Researcher: The target is a DUF306 domain-containing protein from Neisseria.

Target sequence: MKKALPLLVATLLPACSTSIPPTGLTGVWQVQEVGQISPENLTTIEFESNEHRFYTRGGCNNMFGKYREHKGTLKMFDTITTLKACKSSLMNLDDRLSAAFENTASYQISGQHLEIRNAQGQILIKAIKAADK

Starting minibinder: MIKVVLNPDGTFNILDKDGRVLRKNVPKEEFKKLMKEKYGMSPQQIERFLKAAKKGAILVIEDDGDLYIMFLSN

Backbone model:
């Protein structure tokens, strides 16, 4: 009995997880946790891929700088932060975000969830993709 | 605009926008008093800068009084 060989293996090559398409790191993420602390306010990180810049609405302060990524590695650097005063819990969140950014080493995206880790593999930030506006 | 930089000996230099030294080797307690009295920095703001300065960050004070901490890679 002869069967025609199915010619087609449609190789839908998975997108490289380190590329910067709309489904990758690029875009706005709502921070769920920073070092096991959940923000009491709307806290976001945007990664902008055209110039590889990030922008953060923190607890009390905005933070922005540069980033680079390659195949799941992530470094955030040249950070500038405002130094406004407000209540201590929001300023503490700013400190935790700043410390997290200094220690980034890698990220993973699973569905709409982002995890950012240090060089020891500990989670620094958990975030969820923000709704488009 | 001025910039504030921590020296290895724990003192602070205050620079203008062009990097010229306006004040050199300001002791830590004198620096904290200056930031509080001239720029209205709270103890918490000062401590945030001191922590960042140990990691090489600088403080920027704009002419309008806005404050920034900058971490610059070498």
């Amino acid at each position: 009995m002869k069967k025609a060989l199915p010619l087609l293996v449609a190789t839908l090559l998975p997108a490289c997880s380190t590329s910067i398409p709309p489904t990758g790191l690029t875009g706005v993420w709502q921070v769920q946790e920073v070092g096991q602390i959940s923000p009491e306010n709307l806290t976001t990180i945007e990664f902008e891929s055209n110039e590889h810049r990030f922008y953060t609405r923190g607890g009390c302060n905005n933070m922005f700088g540069k980033y680079r990524e390659h195949k799941g590695t992530l470094k955030m650097f040249d950070t500038i932060t405002t130094l406004k005063a407000c209540k201590s819990s929001l300023m503490n969140l700013d400190d935790r975000l700043s410390a997290a950014f200094e220690n980034t080493a890698s990220y993973q995206i699973s569905g709409q969830h982002l995890e950012i880790r240090n060089a020891q593999g500990q989670i620094l930030i958990k975030a969820i993709k923000a709704a488009d506006k | 605009m001025i910039k504030v930089v921590l020296n290895p000996d724990g003192t602070f230099n205050i620079l203008d926008k062009d990097g010229r030294v306006l004040r050199k080797n300001v002791p830590k307690e004198e620096f904290k008093k200056l930031m509080k009295e001239k720029y209205g920095m709270s103890p918490q703001q000062i401590e945030r800068f001191l922590k960042a300065a140990k990691k090489g960050a600088i403080l920027v004070i704009e002419d309008d009084g806005d404050l920034y901490i900058m971490f610059l890679s070498n």

Modeller: All structures and binding outcomes here are predictions, with no experiment behind them.

Researcher: Arg48, in the binder's second helix, lies against target Leu83 and forms a salt bridge with Asp95. Does p.Arg48Glu make a better or a worse binder?

Modeller: A worse one, by prediction. Glu48 touches target Met91 but brings negative charge near Asp95, probably a repulsion, even though binder Lys51 now pairs with that aspartate. The starting design remains the parent.

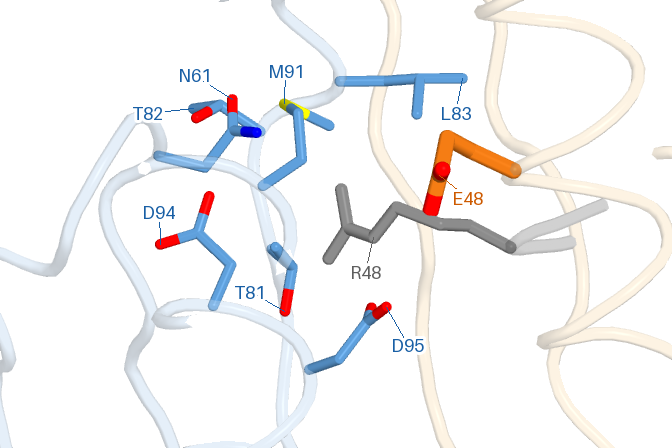
p.Arg48Glu near target Leu83, Met91 and Asp95, with the old side chain gray, the new one orange and target residues blue. Only one of the repeated predictions is pictured each time, with dashes for its possible hydrogen bonds; the discussion ignores those that don't recur across predictions.

Researcher: Does an uncharged replacement of the same arginine, p.Arg48Ile, improve binding?

Modeller: No, predicted binding falls. Ile48 meets the target's hydrophobic Leu83 and Met91 but no longer contacts Asp95, so it may cover too little of this patch.

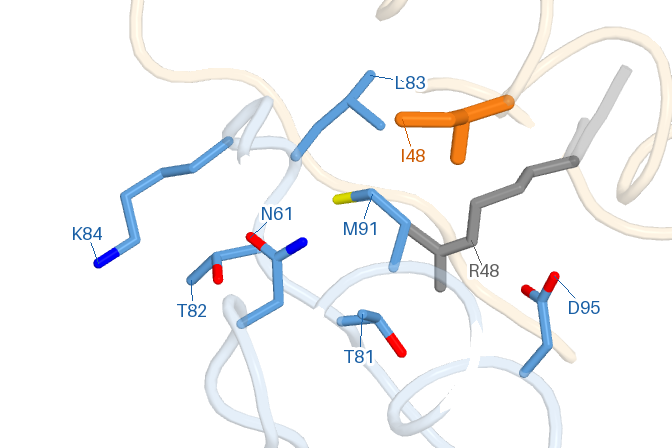
p.Arg48Ile near target Leu83, Met91 and Asp95.

Researcher: Suppose p.Arg48Ile comes with p.Lys55Glu, in the same helix, where the lysine pairs with target Glu102. What happens?

Modeller: Binding is expected to weaken sharply, and the mutant has no reliable placement. That is worse than Ile48 alone, perhaps because Glu55 faces another acid.

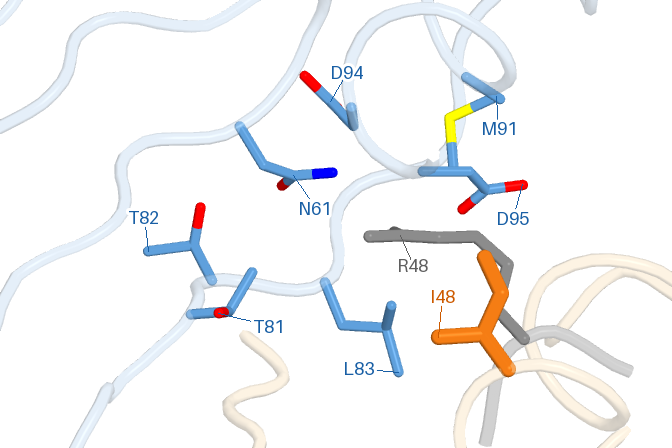
p.Arg48Ile, from the double mutant, near target Leu83, Met91 and Asp95.

Researcher: Binder Phe71, on the fourth strand, touches target Thr79 and shares a backbone hydrogen bond with it. Would p.Phe71Trp with p.Lys55Gln, at the lysine facing Glu102, be worse or better?

Modeller: Better in the prediction, and this becomes the parent. Trp71 keeps the Thr79 contacts and extends to target Thr81, Ser98 and Glu102. Gln55 has no steady partner, while binder Lys51 pairs with target Asp95 and Arg48 rests against Asp94. The broader ring plausibly helps, but the replacements are not separated.

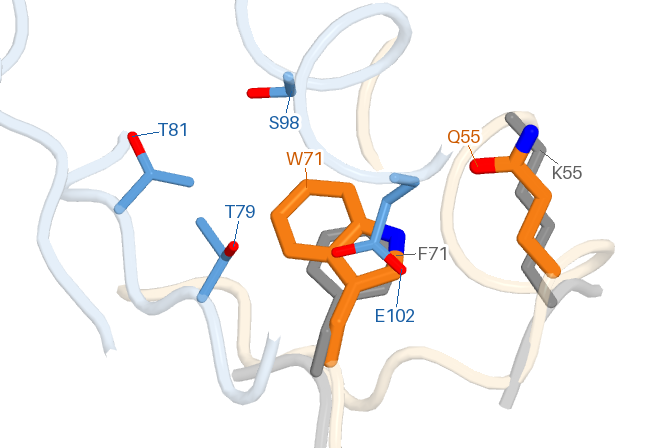
p.Phe71Trp and p.Lys55Gln with target Thr79, Thr81, Ser98 and Glu102.

Researcher: On that strand, binder Leu67 meets target Leu83 through both packing and a backbone hydrogen bond. Is p.Leu67Val a better or a worse binder?

Modeller: Much worse, as modelled, with no dependable bound arrangement. Valine generally suits strands, but it is shorter and may not reach Leu83 well.

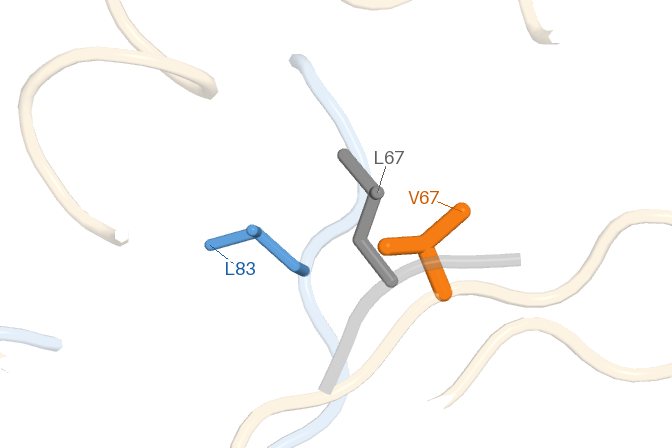
p.Leu67Val beside target Leu83.

Researcher: Binder Trp71 spans target Thr79, Thr81, Ser98 and Glu102. Does p.Trp71Ile improve binding?

Modeller: No, predicted binding drops steeply. Ile71 keeps the backbone bond to Thr79 but rests only against Glu102, and the binder's helix loses contact with target Ala85, Met91 and Asp94. This single replacement suggests that the large ring matters.

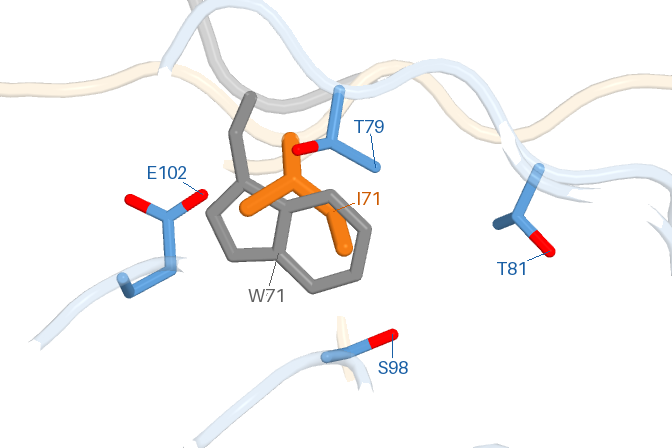
p.Trp71Ile among target Thr79, Thr81, Ser98 and Glu102.

Researcher: In this parent, Arg48 touches target Leu83 and Asp94 and hydrogen bonds to Ser98 and the Asp94 backbone. Suppose p.Arg48Glu is combined with p.Trp71Glu, at the ring beside target Glu102?

Modeller: Binding would probably weaken greatly, and no convincing complex emerges. Both replacements trade a large side chain for an acid near target acids, which is likely unfavorable.

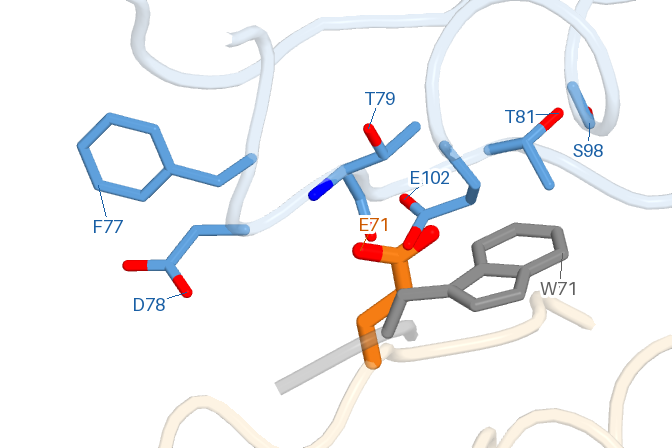
p.Trp71Glu near target Asp78, Thr79 and Glu102, with the mutant laid onto the parent's pose.

Researcher: In the binder's helix, Gln44 touches target Met91 and Lys51 pairs with Asp95. Would p.Gln44Lys with p.Lys51Pro be worse or better?

Modeller: Far worse by prediction, with the docking left uncertain. Proline cannot keep the salt bridge and tends to disrupt helices, though Lys44 may contribute too.

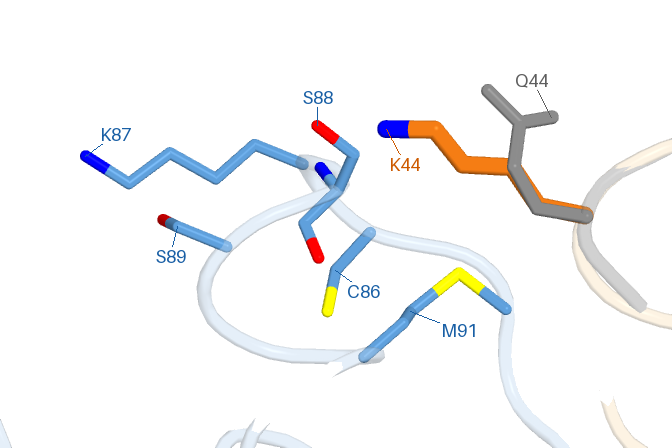
p.Gln44Lys near target Lys87, Ser88 and Met91, with the mutant laid onto the parent's pose.

Researcher: Binder Ile69 touches target Thr81 and Leu83, with a backbone bond to Thr81. Does p.Ile69Leu, plus p.Gln44Val beside target Met91, make a better or a worse binder?

Modeller: Neither; it is predicted to be comparable, so the parent stays. Both new residues keep their predecessors' partners, which may explain the similarity.

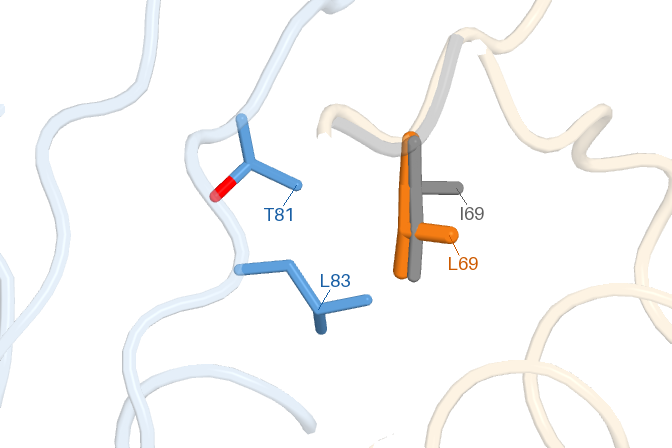
p.Ile69Leu beside target Thr81 and Leu83.

Researcher: Binder Ser73, in the terminal loop, hydrogen bonds to target Asp78. Does p.Ser73Asp improve binding when paired with p.Arg48Glu, at the arginine by target Asp94?

Modeller: No, computed binding is much weaker, and the binder finds no clear position. Glu48 is already unfavorable alone, and Asp73 may add repulsion from Asp78.

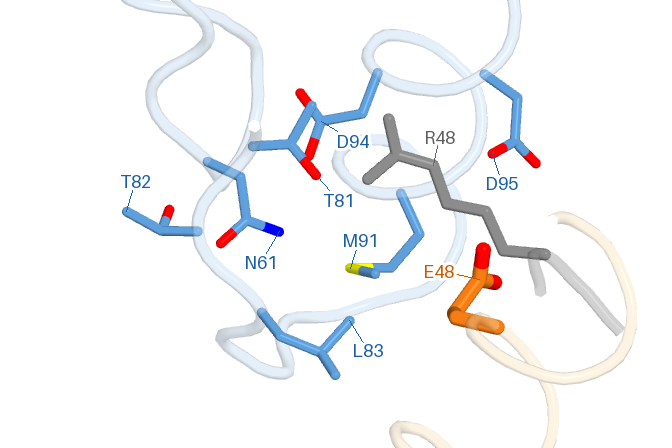
p.Arg48Glu, from the double mutant, near target Leu83, Asp94 and Asp95.

Researcher: Suppose p.Lys51Tyr, at the partner of target Asp95, comes with p.Leu59His, where the binder's third strand just grazes target Leu83?

Modeller: Binding is expected to fall a long way, with no trustworthy complex. Tyrosine gives up the positive charge, and histidine may disturb hydrophobic packing around position 59. Either could be responsible.

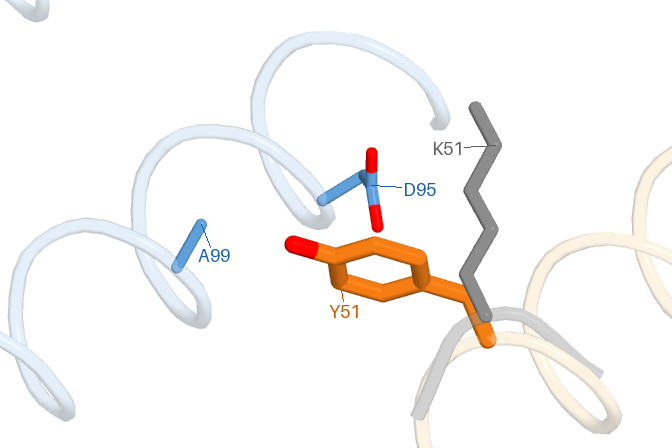
p.Lys51Tyr near target Asp95 and Ala99, with the mutant laid onto the parent's pose.

Researcher: Binder Leu59 and Ile69 both border target Leu83, and Ile69 also meets Thr81. Would p.Leu59Glu with p.Ile69Val be worse or better?

Modeller: Far worse, as predicted, and the placement is unresolved. A charge in hydrophobic surroundings and a shorter side chain could each loosen the packing near Leu83.

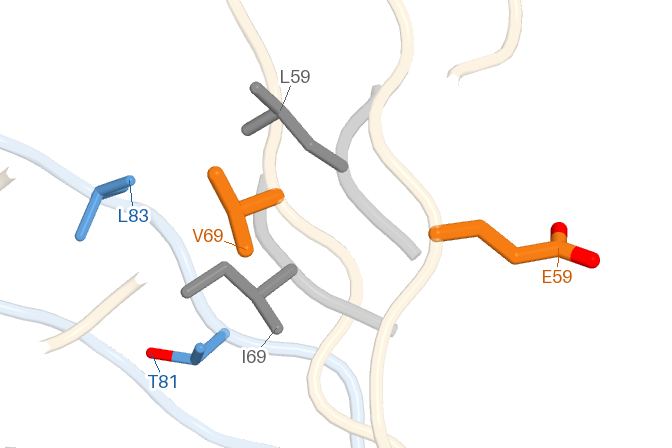
p.Ile69Val and p.Leu59Glu near target Thr81 and Leu83, with the mutant laid onto the parent's pose.

Researcher: Binder Met70 lies against target Ile80. Is p.Met70Val with p.Ile69Leu, over target Thr81 and Leu83, a better or a worse binder?

Modeller: A better one in the prediction, and the new parent. Both positions keep their partners, and binder Gln55 now touches target Ala99. Valine's preference for strands might help, but Val70 never appears alone, and the contacts explain little.

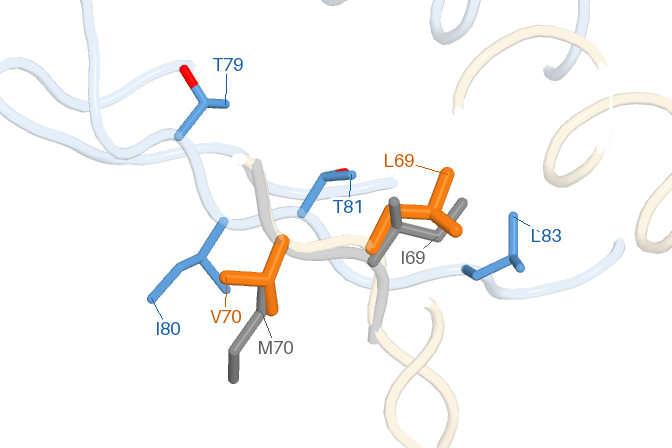
p.Ile69Leu and p.Met70Val with target Ile80, Thr81 and Leu83.

Researcher: Binder Arg48 now touches target Leu83, Asp94 and Asp95, with hydrogen bonds to Ser98 and the Asp94 backbone. Does p.Arg48Phe improve binding?

Modeller: Yes, predicted binding goes up, and this mutant becomes the parent. Phe48 gives up the hydrogen bonds but covers Leu83, Met91, Asp94 and Asp95. Binder Lys51 rests against Asp95, and Gln55 leaves target Ala99 to hydrogen bond with Asn103. Broad coverage seems to matter more here than positive charge.

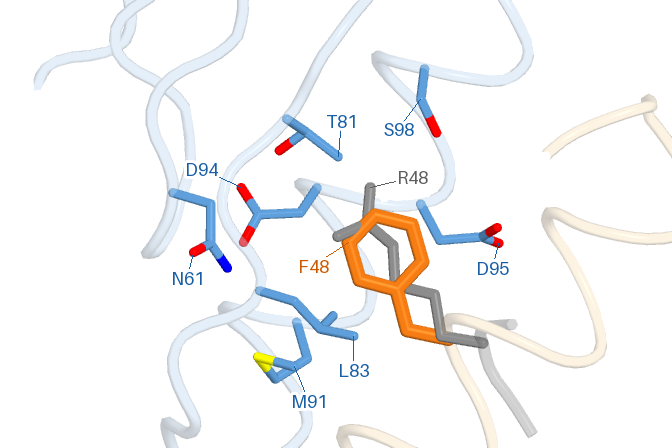
p.Arg48Phe among target Leu83, Met91, Asp94 and Asp95.

Researcher: Binder Gln44 touches target Ser88 and Met91, while Lys3, on the first strand, has no regular target partner. Suppose p.Lys3Leu and p.Gln44Ser are introduced?

Modeller: Binding would likely weaken considerably. Ser44 keeps Met91 but loses Ser88, and Leu3 makes no lasting contact. That small difference does not readily explain so large a predicted drop.

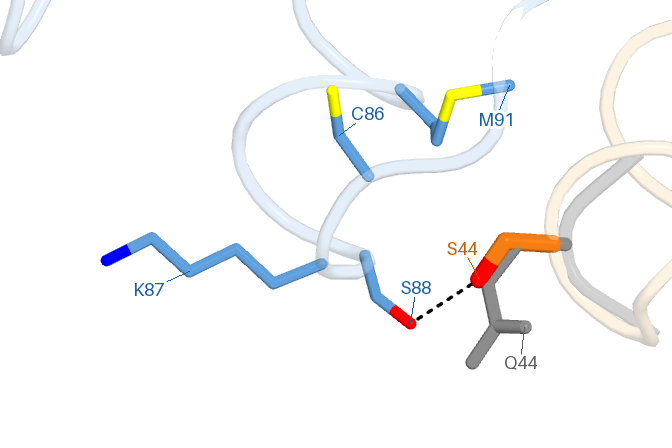
p.Gln44Ser near target Ser88 and Met91.

Researcher: The backbone of binder Ser73 hydrogen bonds to target Asp78. Would p.Ser73His be worse or better?

Modeller: Neither, by prediction, so Ser73 stays. His73 loses that bond and only brushes target Glu102, while binder Gln55 regains Ala99. The Asp78 bond appears dispensable.

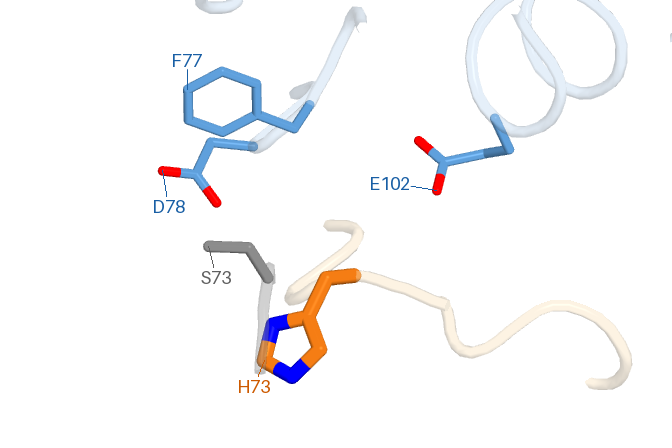
p.Ser73His near target Asp78 and Glu102.

Researcher: Binder Ala52, in the helix, lightly touches target Asp95, as Leu59 does target Leu83. Does p.Ala52Arg with p.Leu59Glu make a better or a worse binder?

Modeller: A much worse one, as computed, without a credible docking. Arginine could in principle pair with Asp95 but may not fit an alanine's space. Glu59 is also suspect, though it is never isolated.

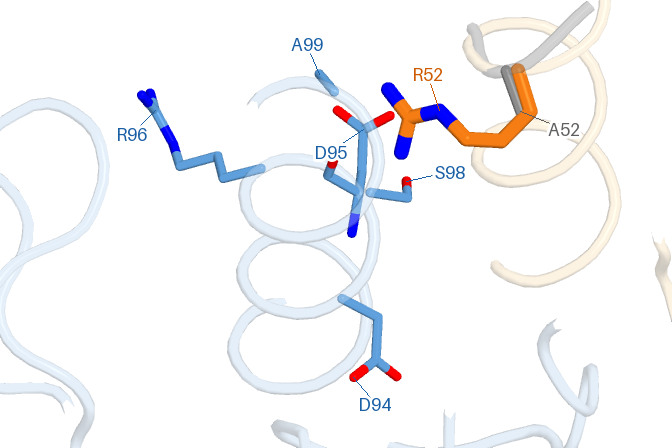
p.Ala52Arg near target Asp95, Ser98 and Ala99, with the mutant laid onto the parent's pose.

Researcher: Binder Leu69 covers target Thr81 and Leu83, and Trp71 reaches from Thr79 to Glu102. Does p.Leu69Val with p.Trp71Leu improve binding?

Modeller: No, it is predicted to bind worse. The backbone bonds survive, but Val69 packs only with Leu83 and Leu71 only with Glu102. Binder Phe48 leaves target Met91 for Thr81 and Ser98, perhaps partly filling space the smaller side chains vacate.

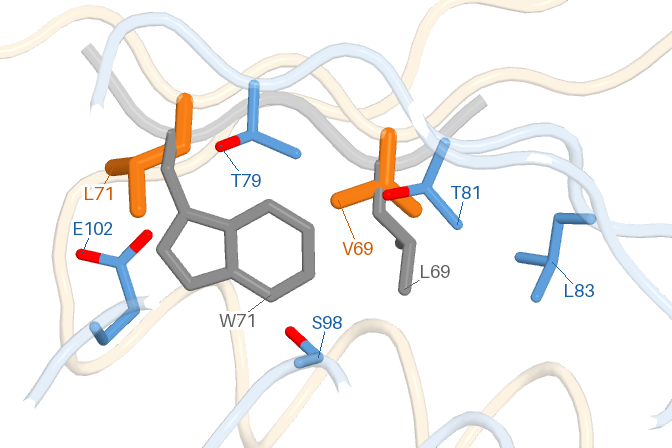
p.Trp71Leu and p.Leu69Val with target Thr79, Thr81, Leu83, Ser98 and Glu102.

Researcher: Binder Phe48 spans target Leu83, Met91, Asp94 and Asp95. Suppose p.Phe48Ile comes with p.Leu69Tyr, at the leucine over target Thr81 and Leu83?

Modeller: Binding is expected to weaken greatly. Tyr69 keeps the leucine's contacts, but Ile48 retains only Leu83, and binder Gln44, Lys51 and Gln55 lose target Met91, Asp95 and Asn103, respectively. Isoleucine may again cover too little, or tyrosine may push the helix away.

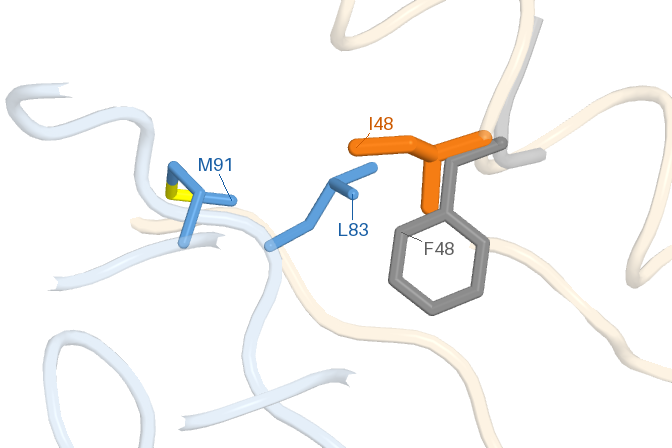
p.Phe48Ile near target Leu83 and Met91, with the old binder laid onto the new pose.

Researcher: Which design is best overall?

Modeller: The parent carrying p.Arg48Phe, p.Lys55Gln, p.Ile69Leu, p.Met70Val and p.Phe71Trp. It is predicted to bind far better than the start, with a confidently modelled interface.

Its sequence: MIKVVLNPDGTFNILDKDGRVLRKNVPKEEFKKLMKEKYGMSPQQIEFFLKAAKQGAILVIEDDGDLYLVWLSN

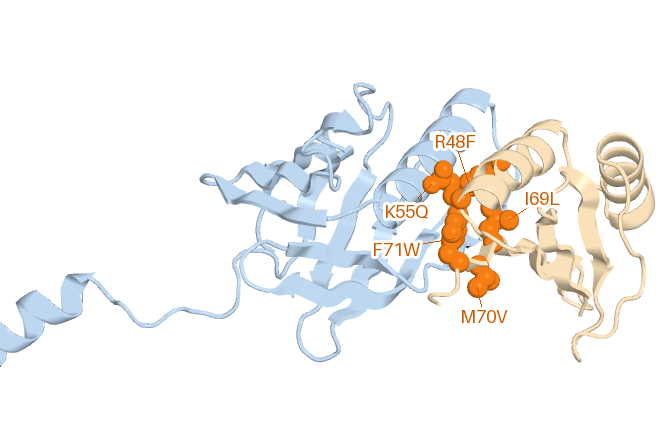
The final complex, with the target pale blue, the binder pale orange and the side chains that differ from the start as orange spheres.

Researcher: What does this target want from a binder?

Modeller: The predictions favor a strand whose backbone, at binder positions 67, 69 and 71, pairs with target Leu83, Thr81 and Thr79. They favor leucine at 67, leucine or isoleucine at 69, and a large aromatic at 71, where tryptophan reaches target Ser98 and Glu102. Binder Tyr68 and Val70 cover target Ile80.

On the helix, they favor phenylalanine at 48, spanning target Leu83, Met91, Asp94 and Asp95. Around it, the best design has Gln44 by target Met91, Gln45 bonded to the Leu83 backbone, Lys51 by Asp95 and Gln55 by Asn103. Position 73 tolerates histidine as well as serine.

They disfavor acids facing the target's Asp95 and Glu102, and smaller aliphatic side chains at 48, 67 and 71. On the weaker evidence of paired replacements, they also argue against proline in the helix, bulk at 52 and polar residues at 59.